Mutating a minibinder against a Chloroflexota pyrophosphorylase

The target is a pyrophosphorylase from a Chloroflexota bacterium.

Target sequence: MAGRVLSTPEAVQSAQRLQTILAGSLTNDLRQLQQLGTELSNPNNWDGPIAAKFRGEWPNESKALQQAITNLEQLQKQAQTILQNIMKAGGA

Starting binder sequence: HNIESAIEQVEKIKPTLERIKRKHEKIIRDNPGSEDLRHIRRMLRAIEAALANLDIFEEILEEIS

Modelled complex:
Amino acid sequence: MAGRVLSTPEAVQSAQRLQTILAGSLTNDLRQLQQLGTELSNPNNWDGPIAAKFRGEWPNESKALQQAITNLEQLQKQAQTILQNIMKAGGA
Amino acid sequence: HNIESAIEQVEKIKPTLERIKRKHEKIIRDNPGSEDLRHIRRMLRAIEAALANLDIFEEILEEIS
Repeated sequence: MAGRVLSTPEAVQSAQRLQTILAGSLTNDLRQLQQLGTELSNPNNWDGPIAAKFRGEWPNESKALQQAITNLEQLQKQAQTILQNIMKAGGA
Repeated sequence: HNIESAIEQVEKIKPTLERIKRKHEKIIRDNPGSEDLRHIRRMLRAIEAALANLDIFEEILEEIS
């Protein structure tokens, strides 16, 4: 709700949780996912019929995953702004 | 604005991850018992963790809004 003052400690705690989720768990999971997919796409690391099918599909999924990582970086900035706005509106 | 914009960003990311998740789940269904599934399960665990964190993130945004 734009314009509503959120001055409770819960709102601040919740906004701090947003930052923790983004900076720690979510960004690391997506980077690890992209790194692992790239390693599995190298036939020197993994080969065979399943590996070949994965290798054929991974470039498209890697591109989509890179876009998601870029969107997460924007989301991290938005979470910082949300926290700052709650603190200003709540009298922090 | 900022909370609504953040929810929109989460909604843009989730379909990509869910599509990738479904592709990995299909590989598991199609190749039961294969040793190579260990690699696919590693991928799937990372996708599932990211989706779970996005769900929590979105729930928190809705609580704040």

All structures and binding outcomes described here are computed predictions, not measurements.

What do D36F, A49G and I56T do to the starting design, our first incumbent? In the binder's second helix, D36 hydrogen-bonds to target W46 and lies against W46 and I50, A49 grazes target D29, and I56 rests on target I21.

Result: The mutant ranks worse. G49 and T56 keep their partners, but F36 retains only a packing contact with target W46. Phenylalanine cannot accept the hydrogen bond that aspartate did, which may contribute, though the three mutations cannot be separated.

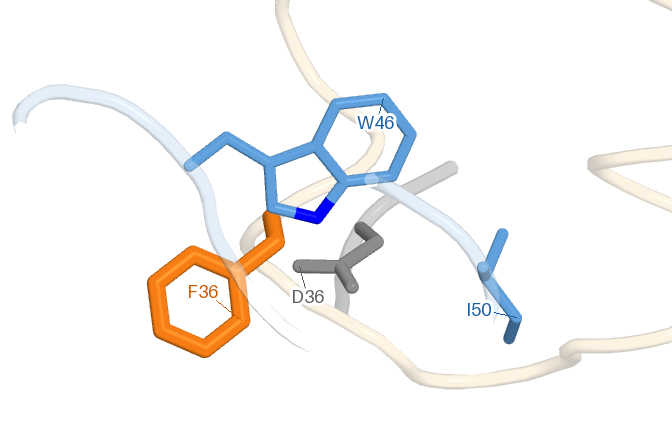
D36F beside target W46 and I50, with the old side chain gray, the new one orange and target residues blue. The close-ups each come from a single predicted structure, whose polar contacts are dashed; the discussion ignores those that don't recur across predictions.

How does I60E fare? Binder I60, late in helix 2, leans on target S14, R17 and L18.

Result: It is predicted to be neutral, and the incumbent stays. E60 hydrogen-bonds to target S14 and forms a salt bridge with R17 while still touching L18. These polar interactions plausibly make up for the hydrophobic surface given away.

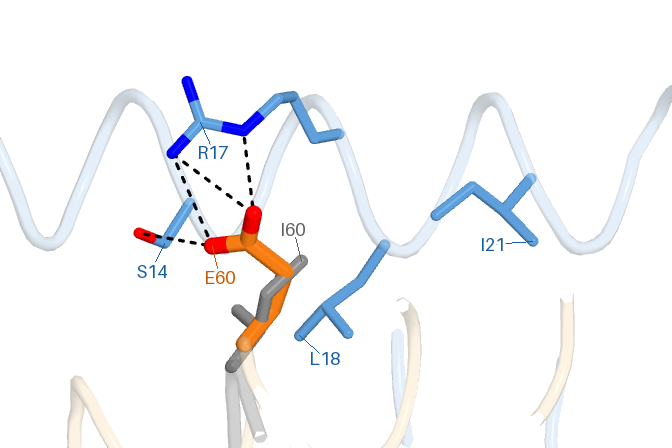
I60E with target S14, R17, L18 and I21.

What about Q9S, I27V and S65V? In binder helix 1, Q9 hydrogen-bonds to target Q74 and I27 just brushes target I50. The terminal S65 has no lasting partner.

Result: The ranking hardly moves. S9 hydrogen-bonds to target Q78 instead, so one polar contact replaces another, while V27 and V65 remain peripheral.

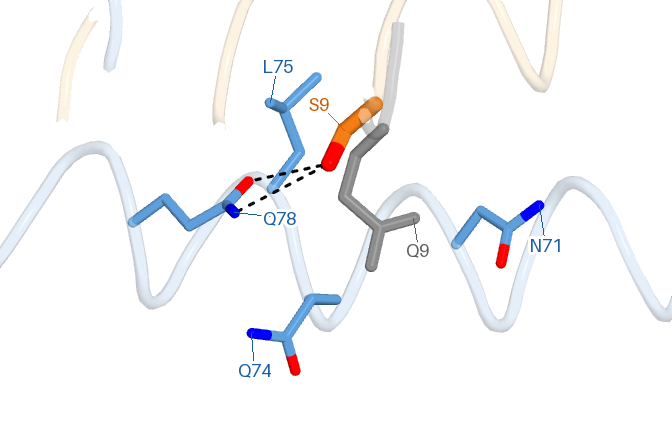
Q9S with target N71, Q74, L75 and Q78.

How are I3V, S34I and R42M received? Binder I3 sits against target I82, S34 in the loop between the helices skims target I50, and R42 in helix 2 lies along target L36.

Result: The calculation strongly disfavors them. V3 and M42 keep the same partners and I34 makes fuller contact with target I50, although binder I20 loses target E61. The contacts offer no clear explanation for so large a drop.

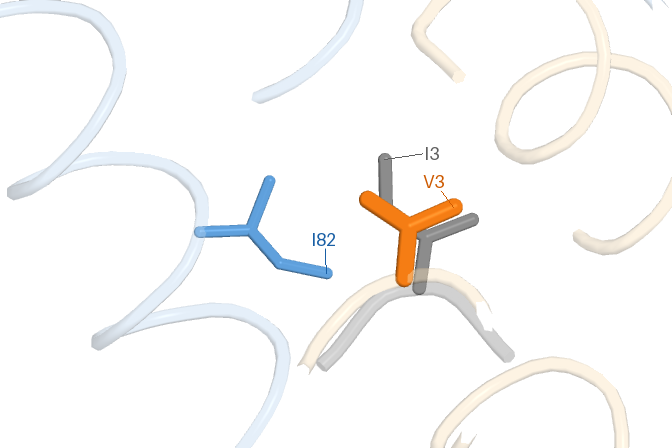
I3V next to target I82.

What happens with I40T? Binder I40, in helix 2, presses against target W46.

Result: The mutant ranks about level with the incumbent. The smaller, more polar T40 only grazes target W46 and I50, while binder E63 gains a salt bridge to target R17. Close packing at position 40 appears dispensable here.

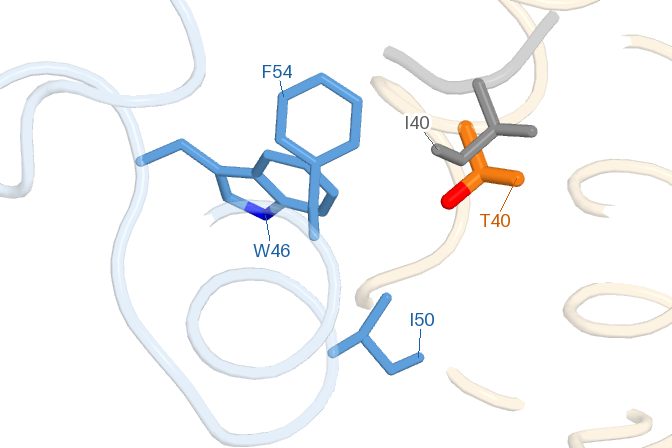
I40T with target W46, I50 and F54.

What follows from I3V, E63I and I64F? Binder I3 meets target I82. At the end of helix 2, E63 lightly touches target S14, and I64 contacts target S14 and I86.

Result: Predicted binding is essentially unchanged. V3 keeps its partner, I63 reaches target L6 and makes a backbone hydrogen bond to R4, and F64 spreads across target L6, A11, S14, A15, I82 and I86. There seems to be room for a ring, but the broader contact brings no net gain.

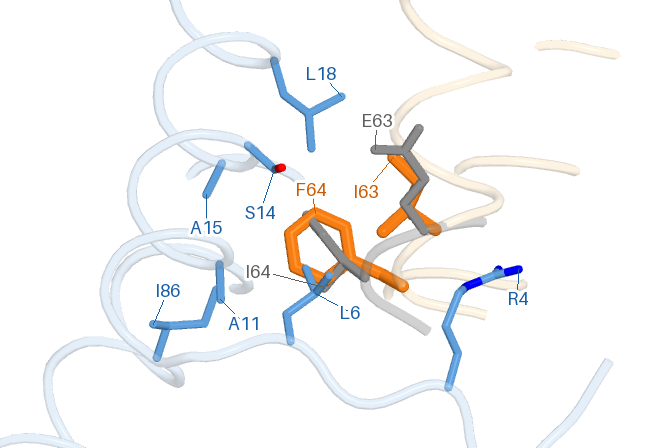
I64F and E63I with target R4, L6, A11, S14, A15, L18 and I86.

What is the effect of N31D, M43S and N53L? Binder loop residue N31 touches target I50. In helix 2, M43 nestles among target L33, L36, G37, L40, F54 and W58, and N53 meets target I21 and L26.

Result: The set is predicted to be severely deleterious, and the binder can no longer be placed reliably. Serine would leave much of the methionine's hydrophobic pocket empty, making M43S a natural suspect, but the other two mutations could share the blame.

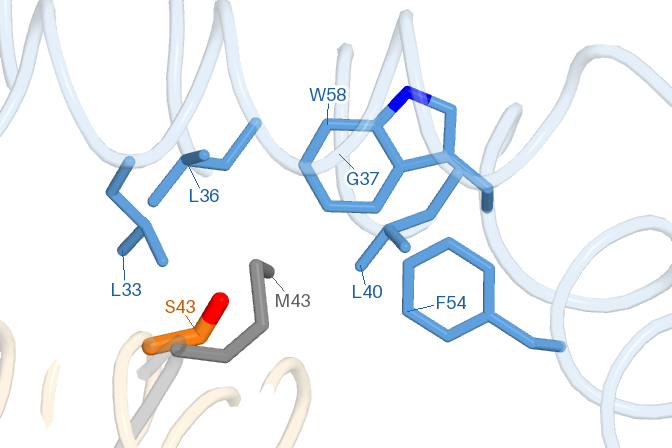
M43S with target L33, L36, G37, L40, F54 and W58.

Does E63M make a difference? Binder E63 has only a glancing contact with target S14.

Result: The calculation has no real preference. M63 merely brushes target L6 and S14, probably too lightly for its hydrophobic side chain to matter.

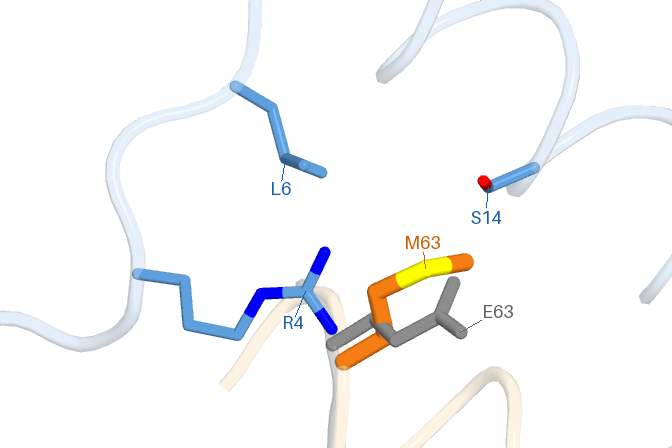
E63M with target R4, L6 and S14.

Where do V10W, K23G and R42K leave the design? In binder helix 1, V10 contacts target L75, and K23 lies against target E61 in a salt bridge. Binder R42 rests on target L36.

Result: Together they are predicted to be neutral. W10 only skims target L75, G23 has no persistent contact, and K42 keeps target L36. The lost salt bridge seems not to be essential, perhaps because exposed charge pairs compete with water.

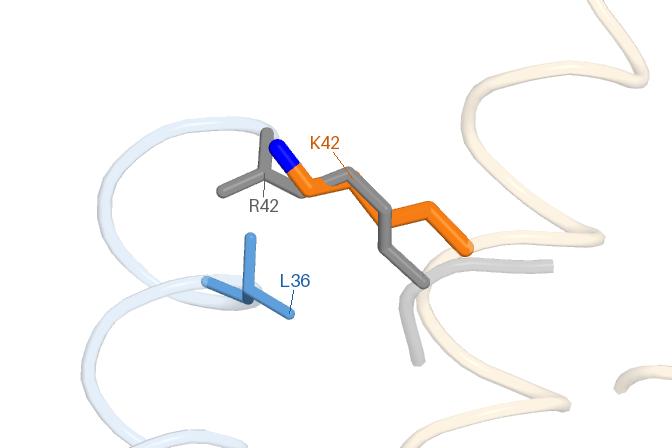
R42K beside target L36.

How does the design respond to I13L, I20Y and D36W? Along binder helix 1, I13 touches target N71 and L72, and I20 touches target E61. Binder D36 holds its hydrogen bond to target W46.

Result: This mutant ranks far worse, with no dependable model of the complex. Two large rings arrive and the aspartate's hydrogen-bonding group goes, so crowding or lost polar contact could be responsible.

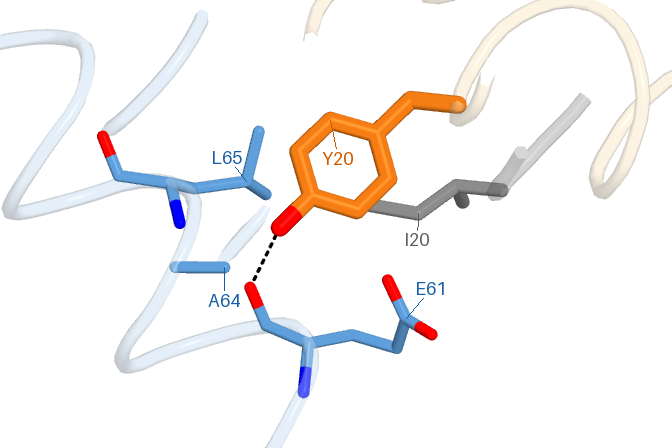
I20Y with target E61, A64 and L65.

What about N31L, R42M and I64W? Binder N31 lies against target I50, R42 against target L36, and I64 against target S14 and I86.

Result: It is predicted to bind far more weakly, and its placement is uncertain. Tryptophan may be too large where phenylalanine fitted. However, positions 31 and 42 were also changed in earlier poorly ranked mutants, so the cause is unresolved.

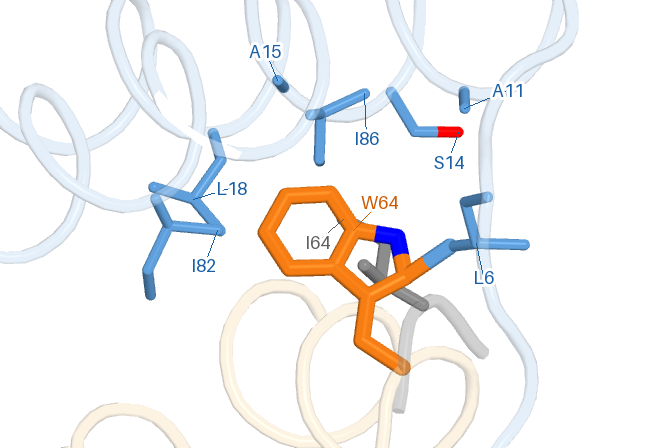
I64W with target L6, A11, S14, A15, L18, I82 and I86.

What do I20Q, D36N and H39Q do? Binder I20 contacts target E61, D36 hydrogen-bonds to target W46 and touches I50, and H39 in helix 2 rests on target L40 and W46.

Result: They are heavily disfavored by the calculation. Q20 gains a hydrogen bond to target E61, but N36 loses the one to W46, and Q39 keeps only L40. A looser hold on the target's tryptophan is a plausible cause, as is the loss of hydrophobic bulk at binder position 20.

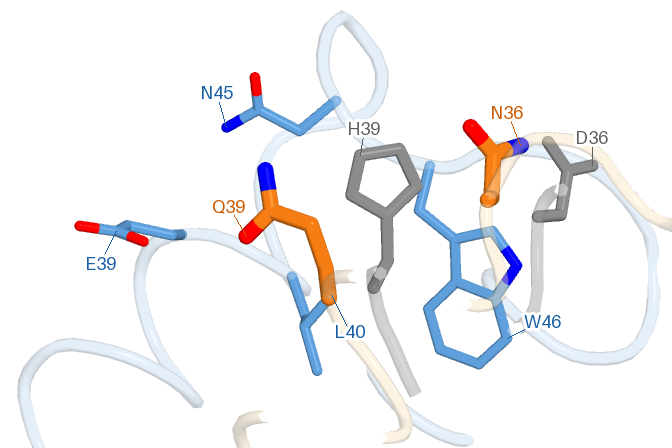
D36N and H39Q, with the old binder laid onto the new pose, near target E39, L40, N45 and W46.

How does Q9T fare? Binder Q9 reaches from helix 1 to hydrogen-bond with target Q74.

Result: The mutation is predicted to be beneficial, and this mutant becomes the incumbent. T9 hydrogen-bonds to target Q78 and also fits against N71 and L75. Serine made the same hydrogen bond in a neutral combination, which suggests that threonine's extra methyl group supplies useful packing.

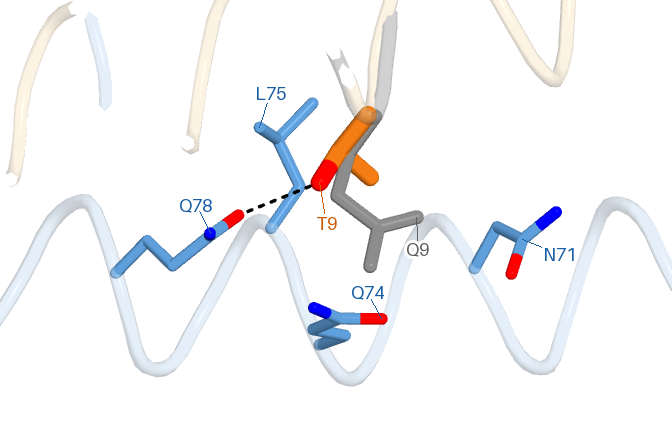
Q9T with target N71, Q74, L75 and Q78.

With T9 in place, what does N53H do? Binder N53 lies against target I21 and L26.

Result: It ranks much the same as the incumbent and is not kept. H53 touches target S25 and L26 and hydrogen-bonds to D29, but gives up I21. The exchange looks roughly even.

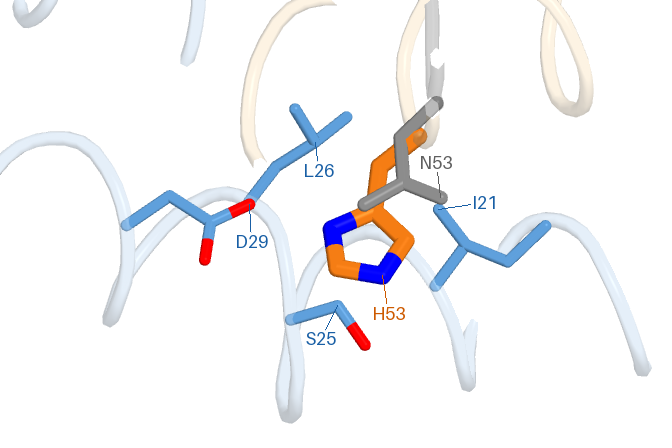
N53H with target I21, S25, L26 and D29.

What comes of N31Y, S34L and H39A? In the binder's loop, N31 contacts target I50 and S34 grazes it. Binder H39 sits against target L40 and W46.

Result: Predicted binding is much weaker. Y31 and L34 both meet target I50, but binder D36 loses it, and A39 touches target L36 and L40 without reaching W46. The bulkier loop may displace D36, or the missing histidine ring may be the greater cost.

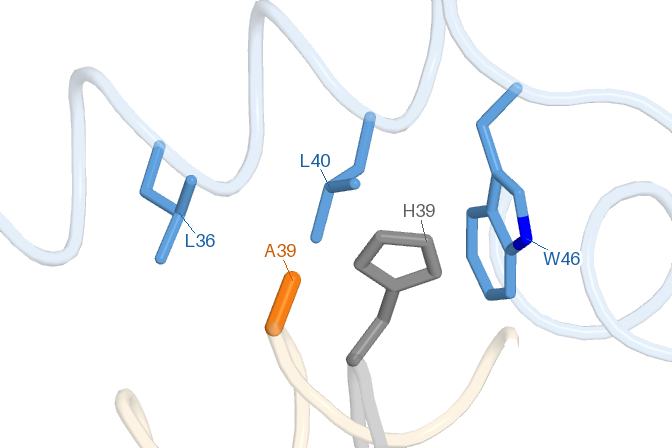
H39A with target L36, L40 and W46.

How about D36W, R42L and I64E? Binder D36 engages target W46 and I50, R42 lies on target L36, and I64 now touches target S14 and A15.

Result: The ranking falls sharply, and no trustworthy binding arrangement emerges. Every mutant lacking D36 has ranked worse, which hints that the aspartate matters, although it never changed alone. A charge at position 64, near nonpolar target residues, could also hurt.

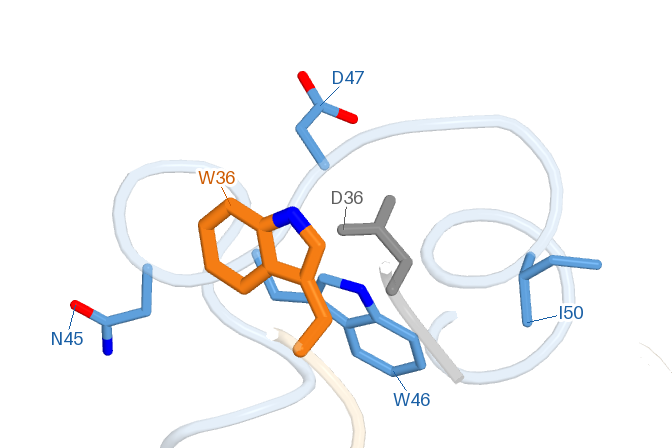
D36W with target N45, W46, D47 and I50.

What does A49G do alone? Binder A49, midway along helix 2, makes faint contact with target D29.

Result: It is predicted to be neutral. G49 stays just as marginal, so the methyl group seems to add little. This points toward D36F or I56T as the source of the first mutant's decline.

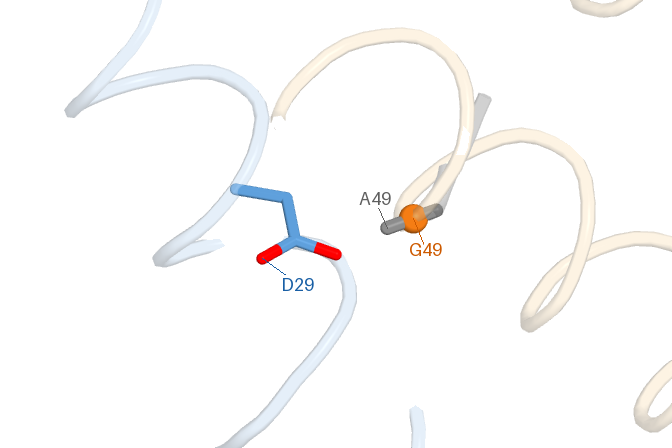
A49G near target D29.

What happens with T16I, R42F and L54F? Binder T16, in helix 1, touches target A64. In helix 2, R42 meets target L36 and L54 meets target L26.

Result: The calculation neither favors nor disfavors the set. I16 extends to target A68, F42 keeps L36, and F54 reaches L30 and L72 as well as L26. Losses elsewhere, including binder N53's contact with target L26, may offset these gains. Position 42 apparently need not be charged.

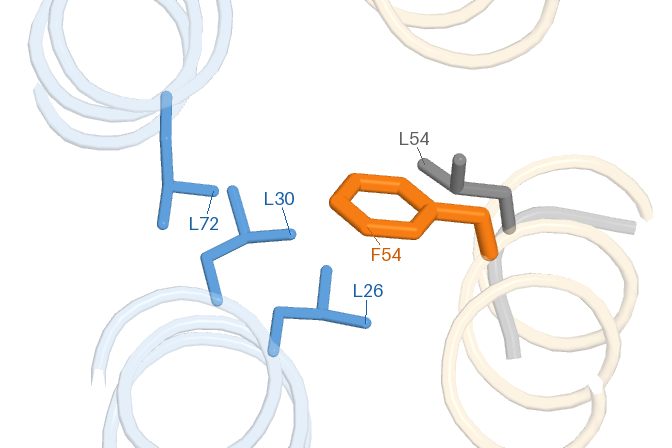
L54F with target L26, L30 and L72.

And I20F, A46I and I60E? In the incumbent, I20 contacts target E61 and L65, A46 in helix 2 just grazes target L33, and I60 leans on target S14, R17 and L18.

Result: The mutant is predicted to bind more tightly and becomes the incumbent. F20 lies against target W58 and E61, I46 fills space beside target D29, Q32 and L33, and E60 again hydrogen-bonds to target S14 and pairs with R17. Since I60E alone was neutral in the starting design, the larger hydrophobic residues at 20 and 46 are the likelier contributors, though neither is tested separately.

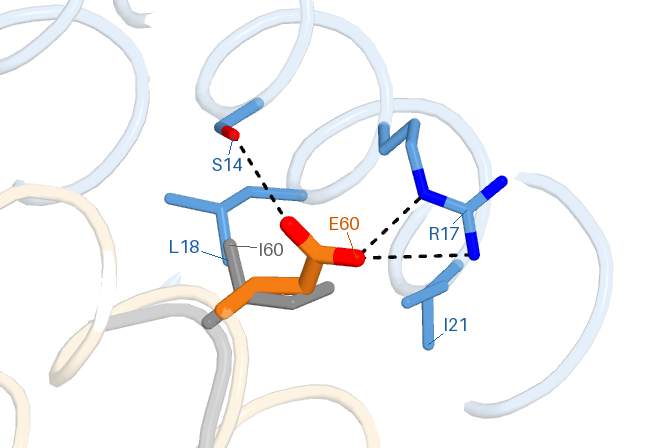
I60E with target S14, R17, L18 and I21.

That mutant is the best design overall. It carries Q9T, I20F, A46I and I60E, ranks far better than the start, and has a confidently predicted interface.

Final binder sequence: HNIESAIETVEKIKPTLERFKRKHEKIIRDNPGSEDLRHIRRMLRIIEAALANLDIFEEELEEIS

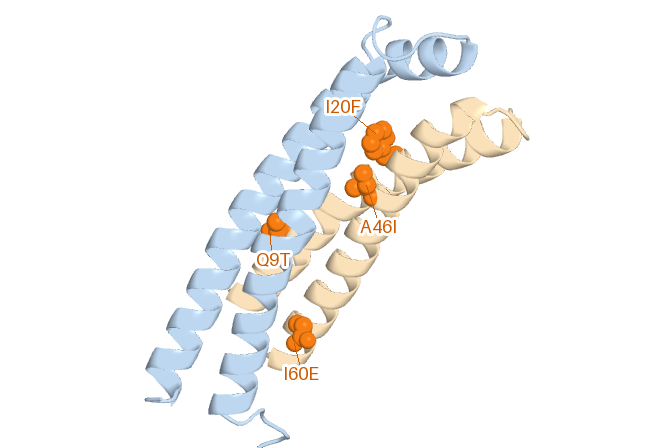
The final complex, with the target pale blue, the binder pale orange and side chains that differ from the start as orange spheres.

The predictions favor a binder whose two helices lay hydrophobic side chains along the target's leucine-rich helical surface. Binder M43 fills the pocket around target L33, L36, L40 and F54, with I46 and I47 covering L33. Binder F57 sits among target L18, I21, L22 and L75, and V10, I13, L17, L54 and L61 extend the nonpolar face. Several of these were never mutated, so their importance is inferred from contacts alone.

The favored changes add packing at particular spots: threonine at binder position 9, with a hydroxyl for target Q78 and a methyl near L75, and, as part of one combination, phenylalanine at 20 by target W58 and isoleucine at 46 by target L33. Glutamate and isoleucine both suit position 60. Extra contact is not enough in itself, as the neutral mutants with phenylalanine at 54 or 64 show.

Around target W46 and I50, the predictions favor keeping binder D36 as a hydrogen-bond acceptor, the ring of H39, and the small polar loop residues N31 and S34. Every mutant that altered one of these ranked worse, always with other mutations present. With the same caveat, it looks best to avoid a small polar residue at 43, tyrosine or glutamine at 20, and tryptophan or glutamate at 64. Binder positions 40, 49 and 63 appear more forgiving.